# Designing a minibinder for precorrin-2 dehydrogenase

The target is precorrin-2 dehydrogenase from Spirochaeta thermophila.

Target sequence: MKLPLLLECEDLPVAVVGAGKVGLRKARTLMEAGARVRVMDPVAEPPAWFRGEWRHEGFLPAHLEGVVLVVAATSDAGLNARICEEARARGILACNAGGKEGRVVSFMTSFRWNDLVVALGSEEGDVRKTITARRMLYDLLMGSPH

Starting binder sequence: MEDLKIIPAEDEPANMYRVEYKGKIFSLDYDDQPGGSWAVVTKNSEEIGAASNVGDADEEQIKAKAKDIIEAYLKEQQ

This is the structural model for those sequences.
């Protein structure tokens, strides 16, 4: 059973492993929410919008020191599962952005309406349904009052 | 050949777009969550099609998939 929560991100130490398009989107989301983001990628360069710690390295367990949340977003499913295992052993919350293995936290599809956060998550991991439902709710709330 | 055009909008959330193709308005929404990366096309808040595995796709590839979905929808309207 999944529990929807709000995460207070201001100065929250988080790690993102992998700086492909998925990893960078997660890093940007966390950074814009106020988190202290550490990104690890052996090849990629930090984009101009990034503010945080950038390590030009592949994943090492020491990269989890001082963090409370890690996002495993590499192209290697086995490595993502290993990152989540290392996080669990340390009591660190893990999001496997590439699959279910070792995943504790999932991002939800969301939008803001007035002072509210409207967010959708699927118990069964049906991302397509959450995207469609978000569009329906967004249009209902923003464009078509009765 | 007519291109799919993203309609500029103030204050729209990330990854949620209005698009125009052949004089008609659609929505193109995408996200990458654990369990998959999807792009979804809707018309009047009703899904008309979707494409999976778009996590590594660039904007032009996502627009091309959306265009194919819209073309199929318009053909069915005949």
């Amino acid at each position: 059973m999944k529990l929807p929560l709000l995460l207070e991100c201001e100065d929250l130490p988080v790690a993102v492993v992998g700086a492909g398009k998925v990893g960078l989107r997660k890093a940007r989301t966390l950074m814009e929410a106020g988190a202290r983001v550490r990104v690890m990628d052996p090849v990629a360069e930090p984009p101009a919008w990034f503010r945080g710690e950038w390590r030009h390295e592949g994943f090492l367990p020491a990269h989890l020191e001082g963090v409370v949340l890690v996002v495993a977003a590499t192209s290697d499913a086995g490595l993502n599962a290993r990152i989540c295992e290392e996080a669990r052993a340390r009591g660190i919350l893990a999001c496997n952005a590439g699959g279910k293995e070792g995943r504790v936290v999932s991002f939800m599809t969301s939008f803001r309406w007035n002072d509210l956060v409207v967010a959708l998550g699927s118990e069964e991991g049906d991302v397509r349904k959450t995207i469609t439902a978000r569009r329906m709710l967004y249009d209902l709330l923003m464009g078509s009052p009765h | 050949m007519e291109d799919l055009k993203i309609i500029p909008a103030e204050d729209e959330p990330a990854n949620m777009y209005r698009v125009e193709y052949k004089g008609k308005i659609f929505s193109l929404d995408y996200d990458d969550q654990p369990g998959g990366s999807w792009a979804v096309v809707t018309k009047n808040s009703e899904e008309i099609g979707a494409a999976s595995n778009v996590g590594d796709a660039d904007e032009e590839q996502i627009k091309a998939k959306a265009k194919d979905i819209i073309e199929a929808y318009l053909k069915e309207q005949q």

All structures and binding effects here are inferred by computation, not observed in experiments.

## Design 1

Problem: Binder Asp31 hydrogen-bonds to target Thr109 and packs on Ile131, while binder Glu47 pairs with target Arg128 and hydrogen-bonds to Thr132. Taking the starting binder as the reference, what is the expected effect of D31N with E47Y?

Solution: Binding is expected to diminish greatly. No reliable binding mode emerges. Both edits remove negative charge facing an arginine-rich target helix, a plausible cause, though their effects cannot be separated.

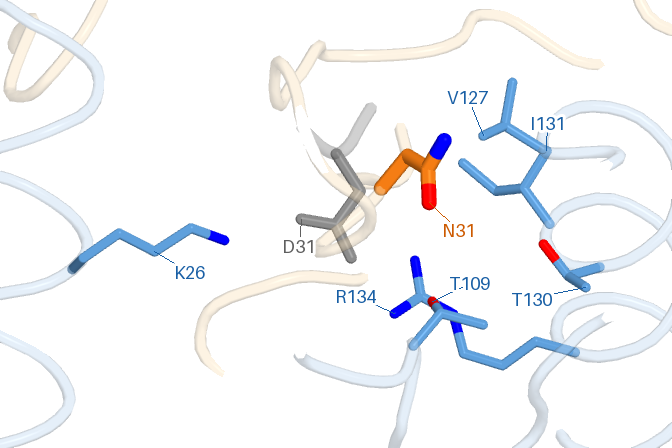
D31N near target Thr109, Ile131 and Arg134, with the old side chain gray, the new one orange and target residues blue. Throughout, dashed lines are the polar contacts of just the one model drawn; the discussion ignores those that don't recur across predictions.

## Design 2

Problem: Binder loop residue Glu12 grazes target Arg135 and Tyr138, and Gly35 grazes target Arg103, Gly125 and Val127. Is E12L with G35F predicted to bind better?

Solution: No, it is predicted to be worse. Leu12 packs on target Tyr138, and Phe35 on target Lys100, Arg103 and Gly125. However, binder Tyr17 loses its backbone hydrogen bond to target Arg135, and binder Arg18 its salt bridge to target Asp139. These losses may outweigh the added packing.

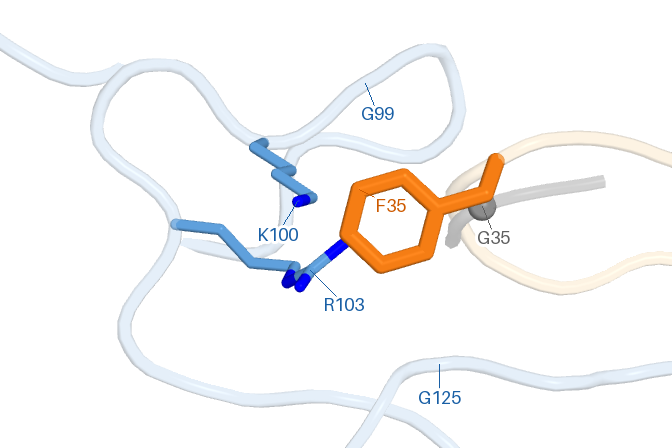
G35F beside target Lys100, Arg103 and Gly125.

## Design 3

Problem: Binder Asn15 skims target Arg134, loop residue Pro34 rests on target Arg103 and Ser106, and Glu47 pairs with target Arg128. True or false: N15Q, P34D and E47D together would outperform the reference in predicted binding.

Solution: False, they would underperform. Gln15 hydrogen-bonds to target Arg134 and Asp47 preserves the glutamate's contacts, but Asp34 lies on target Val127 without a charged partner. Binder Tyr17 and Arg18 again lose their bonds, which may contribute.

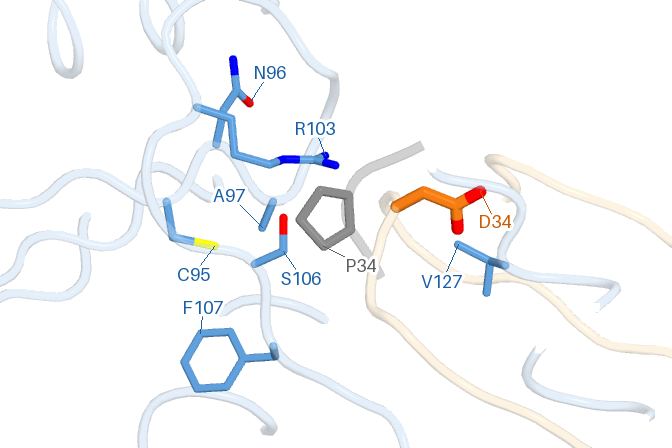
P34D with target Arg103, Ser106 and Val127.

## Design 4

Problem: Binder Pro34 rests on target Arg103 and Ser106, and Trp38, in the third strand, covers target Val127 and Arg128. Label P34D with W38M as a predicted gain, loss or neutral change.

Solution: A predicted loss. Asp34 forms a salt bridge with target Arg103, but Met38 only brushes target Arg128 and Ile131. Binder Asp31 also leaves target Thr109 and Ile131, and binder Asp32 loses its backbone bond to target Lys26, suggesting that the second strand sits less well.

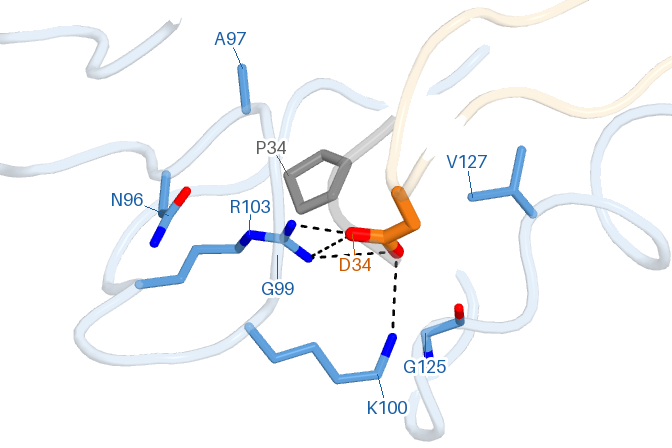
P34D with target Arg103, Gly125 and Val127.

## Design 5

Problem: Binder Arg18 pairs with target Asp139, Gln33 packs on target Phe107, Met108 and Val127, and the Gly55 backbone bonds to target Arg25. Before you order R18A with Q33E and G55A, are they predicted to hurt binding?

Solution: Yes, predicted binding suffers badly. The complex cannot be modelled with confidence. Removing a salt bridge, placing charge against hydrophobic residues and restricting a glycine loop could each be responsible.

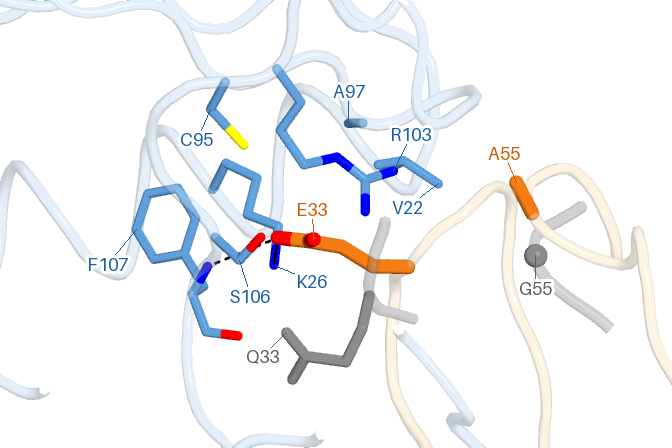
Q33E and G55A with target Val22, Lys26, Ser106 and Phe107.

## Design 6

Problem: Binder Trp38 covers target Val127 and Arg128, and Glu47, in the fourth strand, bonds to target Arg128 and Thr132. What is the predicted effect of W38M with E47D?

Solution: Positive. Met38 packs on target Val127, Arg128 and Ile131, while Asp47 keeps the Arg128 salt bridge and packs against that arginine. Binder Tyr30 gains a hydrogen bond to target Arg25. Smaller side chains may let the sheet settle against the helix, but each edit also appeared in a weaker design, so neither earns sole credit. Both carry forward in the new reference.

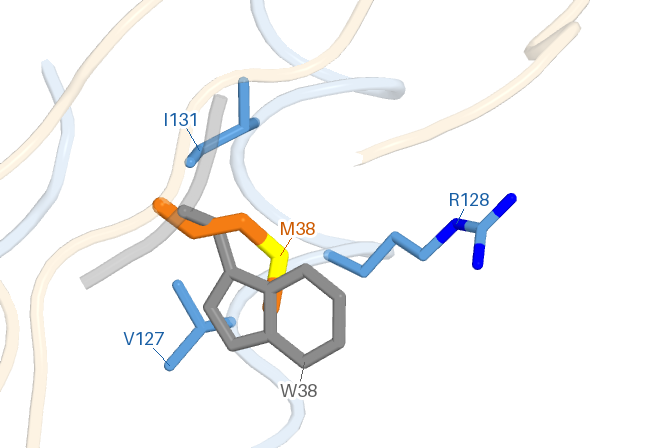
W38M against target Val127, Arg128 and Ile131.

## Design 7

Problem: Binder Glu12 grazes target Arg135 and Tyr138, and loop residue Ala57 grazes target Lys21. How are E12Q and A57K expected to affect binding?

Solution: They are expected to have essentially no effect, and are not kept. Both new residues remain peripheral, probably exposed enough to tolerate a change of charge.

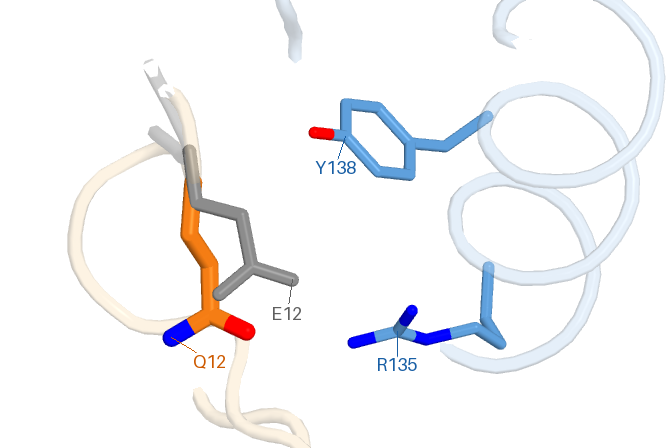
E12Q near target Arg135 and Tyr138.

## Design 8

Problem: In the binder's first strand, Met16 packs on target Arg134, Arg135 and Tyr138, and Arg18 pairs with target Asp139. Binder Ala50 touches target Arg128. Is the design with M16K, R18Q and A50K the better predicted binder?

Solution: No, it is predicted to be far worse. No dependable complex is found. Both lysines would face target arginines, so repulsion is plausible, alongside the loss of the Asp139 pairing.

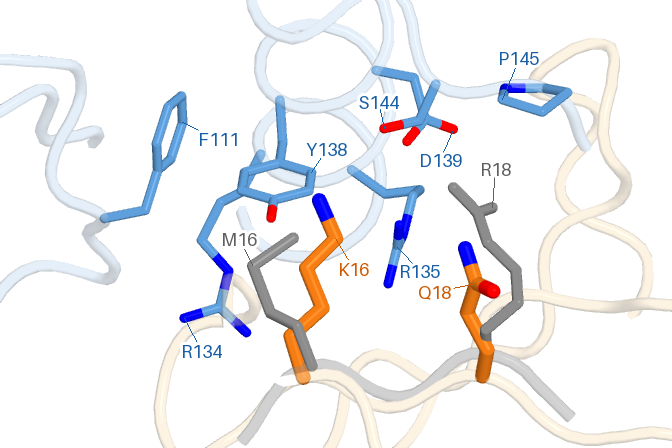
M16K and R18Q, laid onto the reference pose, with target Arg134, Arg135, Tyr138 and Asp139.

## Design 9

Problem: Binder Asn15 now hydrogen-bonds to target Arg134, Gly36 has no steady partner, and the Asp56 backbone bonds to target Lys21. True or false: N15Q with G36F and D56E would beat the reference in the predictions.

Solution: False, it would fall behind. Phe36 packs on target Val127, and Glu56 packs on target Gly20 and Lys21, bonding to the latter's backbone. Gln15 gives up the Arg134 bond, but the contacts do not clearly explain the decline.

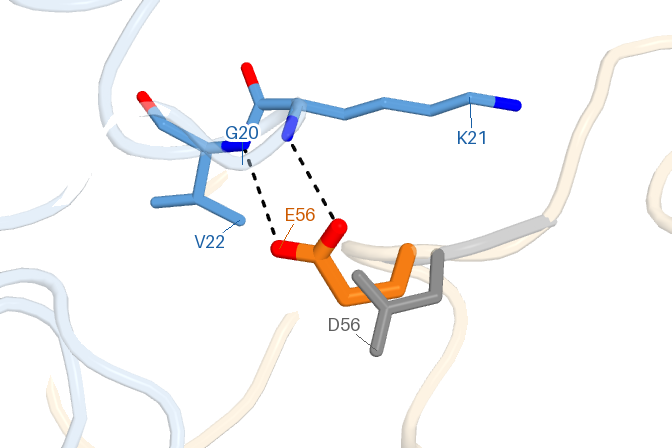
D56E beside target Gly20, Lys21 and Val22.

## Design 10

Problem: Binder Arg18 and Asp47 form salt bridges with target Asp139 and Arg128, respectively. Is R18M with D47S a predicted gain, loss or neutral change?

Solution: A large predicted loss. The binder has no convincing placement. Neutralizing both residues probably removes attraction at both ends of the target helix.

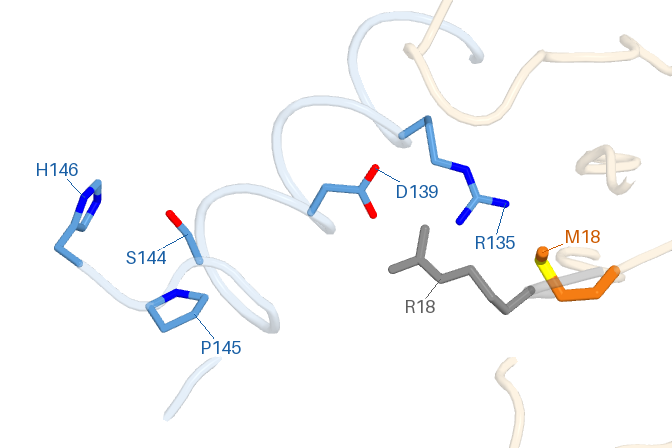
R18M near target Arg135 and Asp139.

## Design 11

Problem: Binder Asn15 hydrogen-bonds to target Arg134, and Ala50 packs on target Arg128. Before N15F with A50S goes on an order sheet, is it expected to harm binding?

Solution: Yes, it is expected to harm binding severely. No trustworthy pose remains. Phenylalanine may be too bulky for this polar spot, or serine may suit the Arg128 contact poorly.

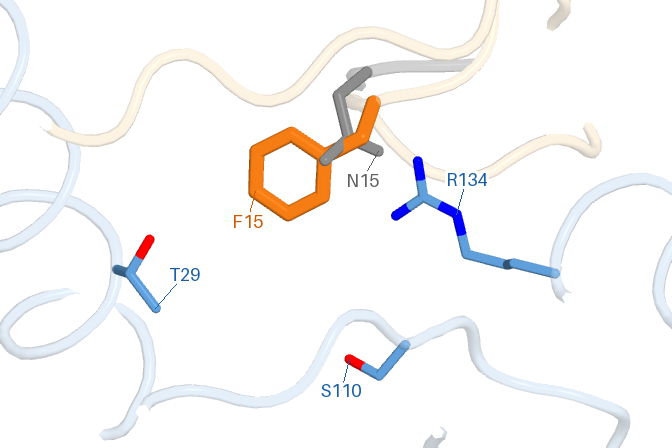
N15F, laid onto the reference pose, with target Thr29, Ser110 and Arg134.

## Design 12

Problem: Binder Ser27, in the second strand, hydrogen-bonds to and packs on target Arg135. Binder Gly35 skims target Arg103, and Ser37 skims target Val22 and Arg25. In brief, what is the predicted effect of S27W, G35S and S37E?

Solution: Strongly negative. The modelled arrangement becomes unreliable. Tryptophan may crowd target Arg135, which several binder residues surround, although the other edits could contribute.

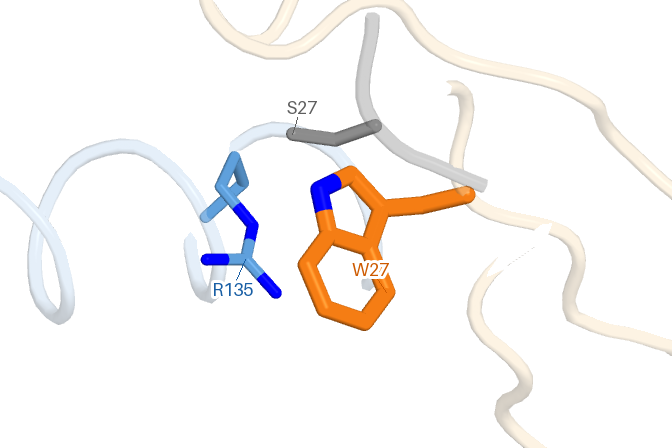
S27W beside target Arg135.

## Design 13

Problem: Binder Pro13 packs on target Tyr138, Arg18 pairs with target Asp139, and Gly36 lacks a steady contact. What should P13A, R18K and G36Q be expected to do to binding?

Solution: Little change is expected, so the reference stays. Ala13 still meets target Tyr138. Lys18 retains the positive charge but loses the salt bridge, while Gln36 bonds to the backbone of target Gly125 and packs on Val127. Gain and loss may cancel.

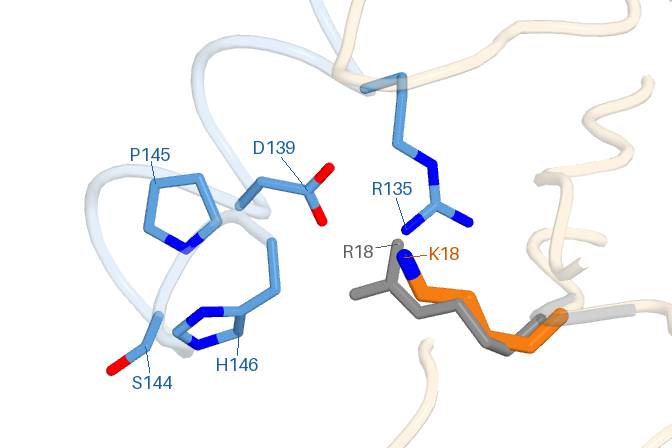
R18K near target Arg135 and Asp139.

## Design 14

Problem: Binder Asn15 bonds to target Arg134, Pro34 rests on target Arg103 and Ser106, and Gly36 has no regular partner. Is N15Q with P34D and G36Q predicted to be the better binder?

Solution: Yes, it is predicted to be better. Asp34 forms a salt bridge with target Lys2 and hydrogen-bonds to Ser106 and, through its backbone, Arg103. Gln36 again engages target Gly125 and Val127, binder Gln33 gains a bond to target Thr130, and Gln15 makes only glancing contact. This polar network may explain the gain, though no edit is isolated and P34D featured in weaker designs. All three edits enter the new reference.

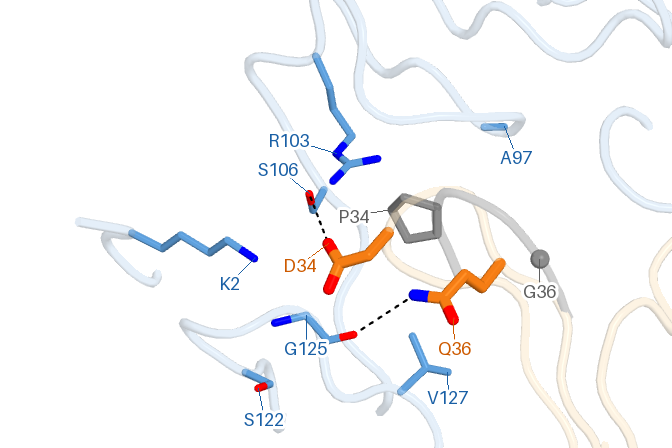
P34D and G36Q with target Lys2, Arg103, Ser106, Gly125 and Val127.

## Design 15

Problem: In the binder's second strand, Asp29 pairs with target Arg135 and Asp32 with target Arg25. Binder Ser45 touches target Met136. True or false: D29E, D32N and S45I together are predicted to outperform the reference.

Solution: False, they are predicted to underperform by far. Glu29 pairs with target Arg134 and Arg135, Asn32 bonds to target Lys26 and Ala97, and Ile45 stays on target Met136. Yet the Arg25 salt bridge disappears, as do backbone bonds from binder Tyr17 to target Arg135 and binder Gly55 to target Arg25. Those anchors may matter more than their replacements.

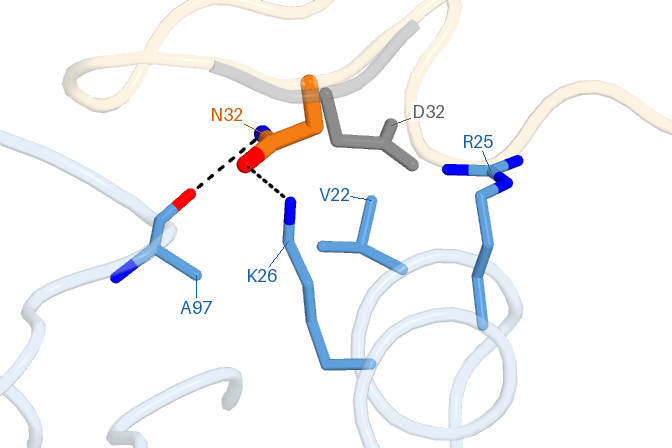
D32N with target Val22, Arg25, Lys26 and Ala97.

## Design 16

Problem: Binder Glu12 now packs on target Tyr138, Met16 on target Arg134, Arg135 and Tyr138, and Asp34 bonds to target Lys2, Arg103 and Ser106. Classify E12I with M16L and D34G as a predicted gain, loss or neutral change.

Solution: A predicted loss. Ile12 has no steady partner, Leu16 misses target Arg135, and Gly34 retains only the backbone bond to target Arg103. New bonds nearby apparently fail to compensate.

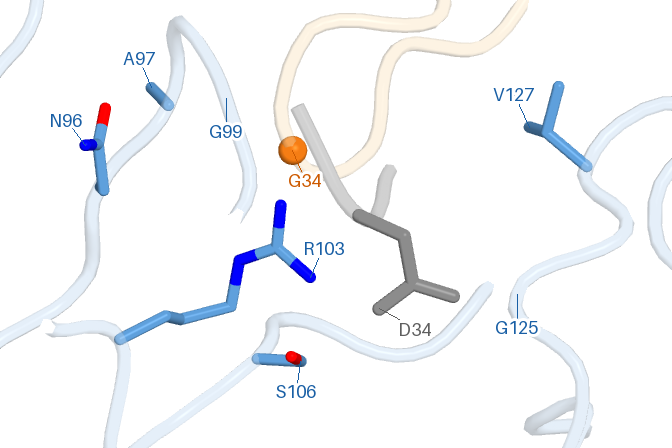
D34G with target Arg103, Ser106 and Gly125.

## Design 17

Problem: Binder Arg18 pairs with target Asp139 while lying near the like-charged Arg135, and binder Ala50 touches target Arg128. Would ordering R18S with A50T mean accepting weaker predicted binding?

Solution: Yes, predicted binding suffers. Thr50 still packs on target Arg128, but Ser18 loses steady contact. Relieving repulsion from Arg135 seems not to repay the lost attraction to Asp139.

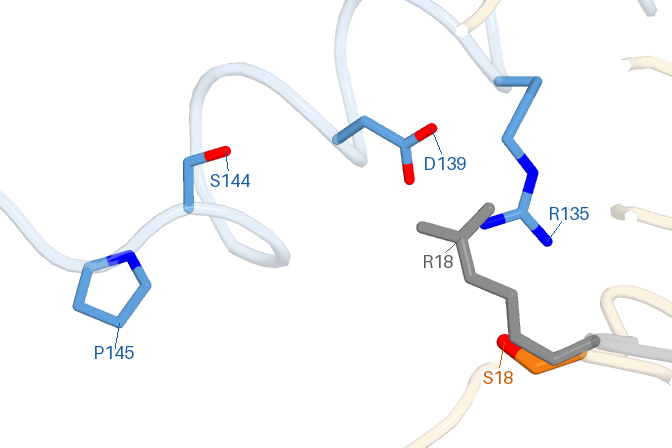
R18S near target Arg135 and Asp139.

## Design 18

Problem: Binder Pro13 packs on target Tyr138, and Asp56 grazes target Lys21. What is the predicted effect of P13R with D56W?

Solution: Negative. Arg13 trades Tyr138 for a salt bridge with target Glu32, close to the like-charged target Arg28. Trp56 stays peripheral. Binder Glu12 also leaves Tyr138 and binder Gly55 loses its bond to target Arg25, suggesting that both loops are disturbed.

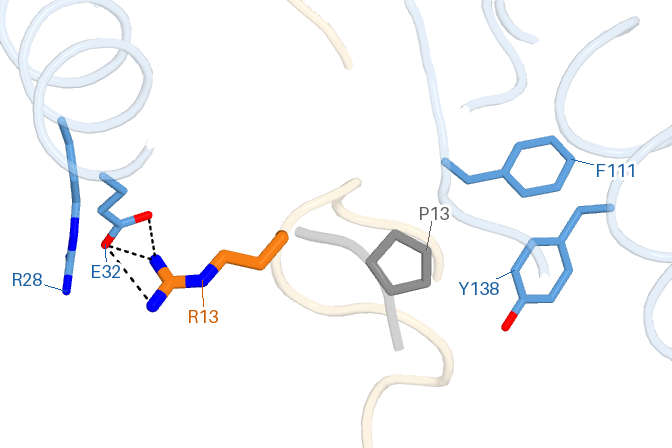
P13R with target Arg28, Glu32, Phe111 and Tyr138.

## What the target wants

Design 14 is the best overall, carrying N15Q, P34D, G36Q, W38M and E47D. It is predicted to bind far better than the starting binder, with a confidently modelled interface.

Final binder sequence: MEDLKIIPAEDEPAQMYRVEYKGKIFSLDYDDQDGQSMAVVTKNSEDIGAASNVGDADEEQIKAKAKDIIEAYLKEQQ

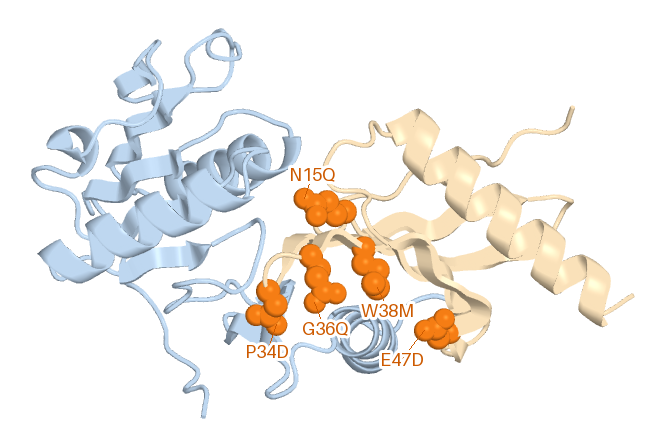
The final complex, with the target pale blue, the binder pale orange and the changed side chains as orange spheres.

The predictions favor acidic binder residues facing the target's basic ones: Asp29 at Arg135, Asp31 at Arg134, Asp32 at Arg25, Asp47 at Arg128 and, in the final combination, Asp34 at Lys2. Binder position 18 favors a positive charge near target Asp139. Every design with a neutral residue there falls behind, although always with other edits present.

Packing is favored from binder Met16 against target Arg134, Arg135 and Tyr138, and from Met38, Val40 and Ala50 around target Arg128. Binder Gln33 and Gln36 combine packing on target Val127 with hydrogen bonds, while a small polar residue at 27 suits target Arg135.

The predictions argue against neutralizing the binder's interface acids, placing lysines opposite target arginines, adding aromatic bulk at binder positions 15, 27, 35 or 36, and disturbing the backbone bonds of binder Tyr17 and Gly55. Because edits are always tested together, these preferences hold best as guides to combinations.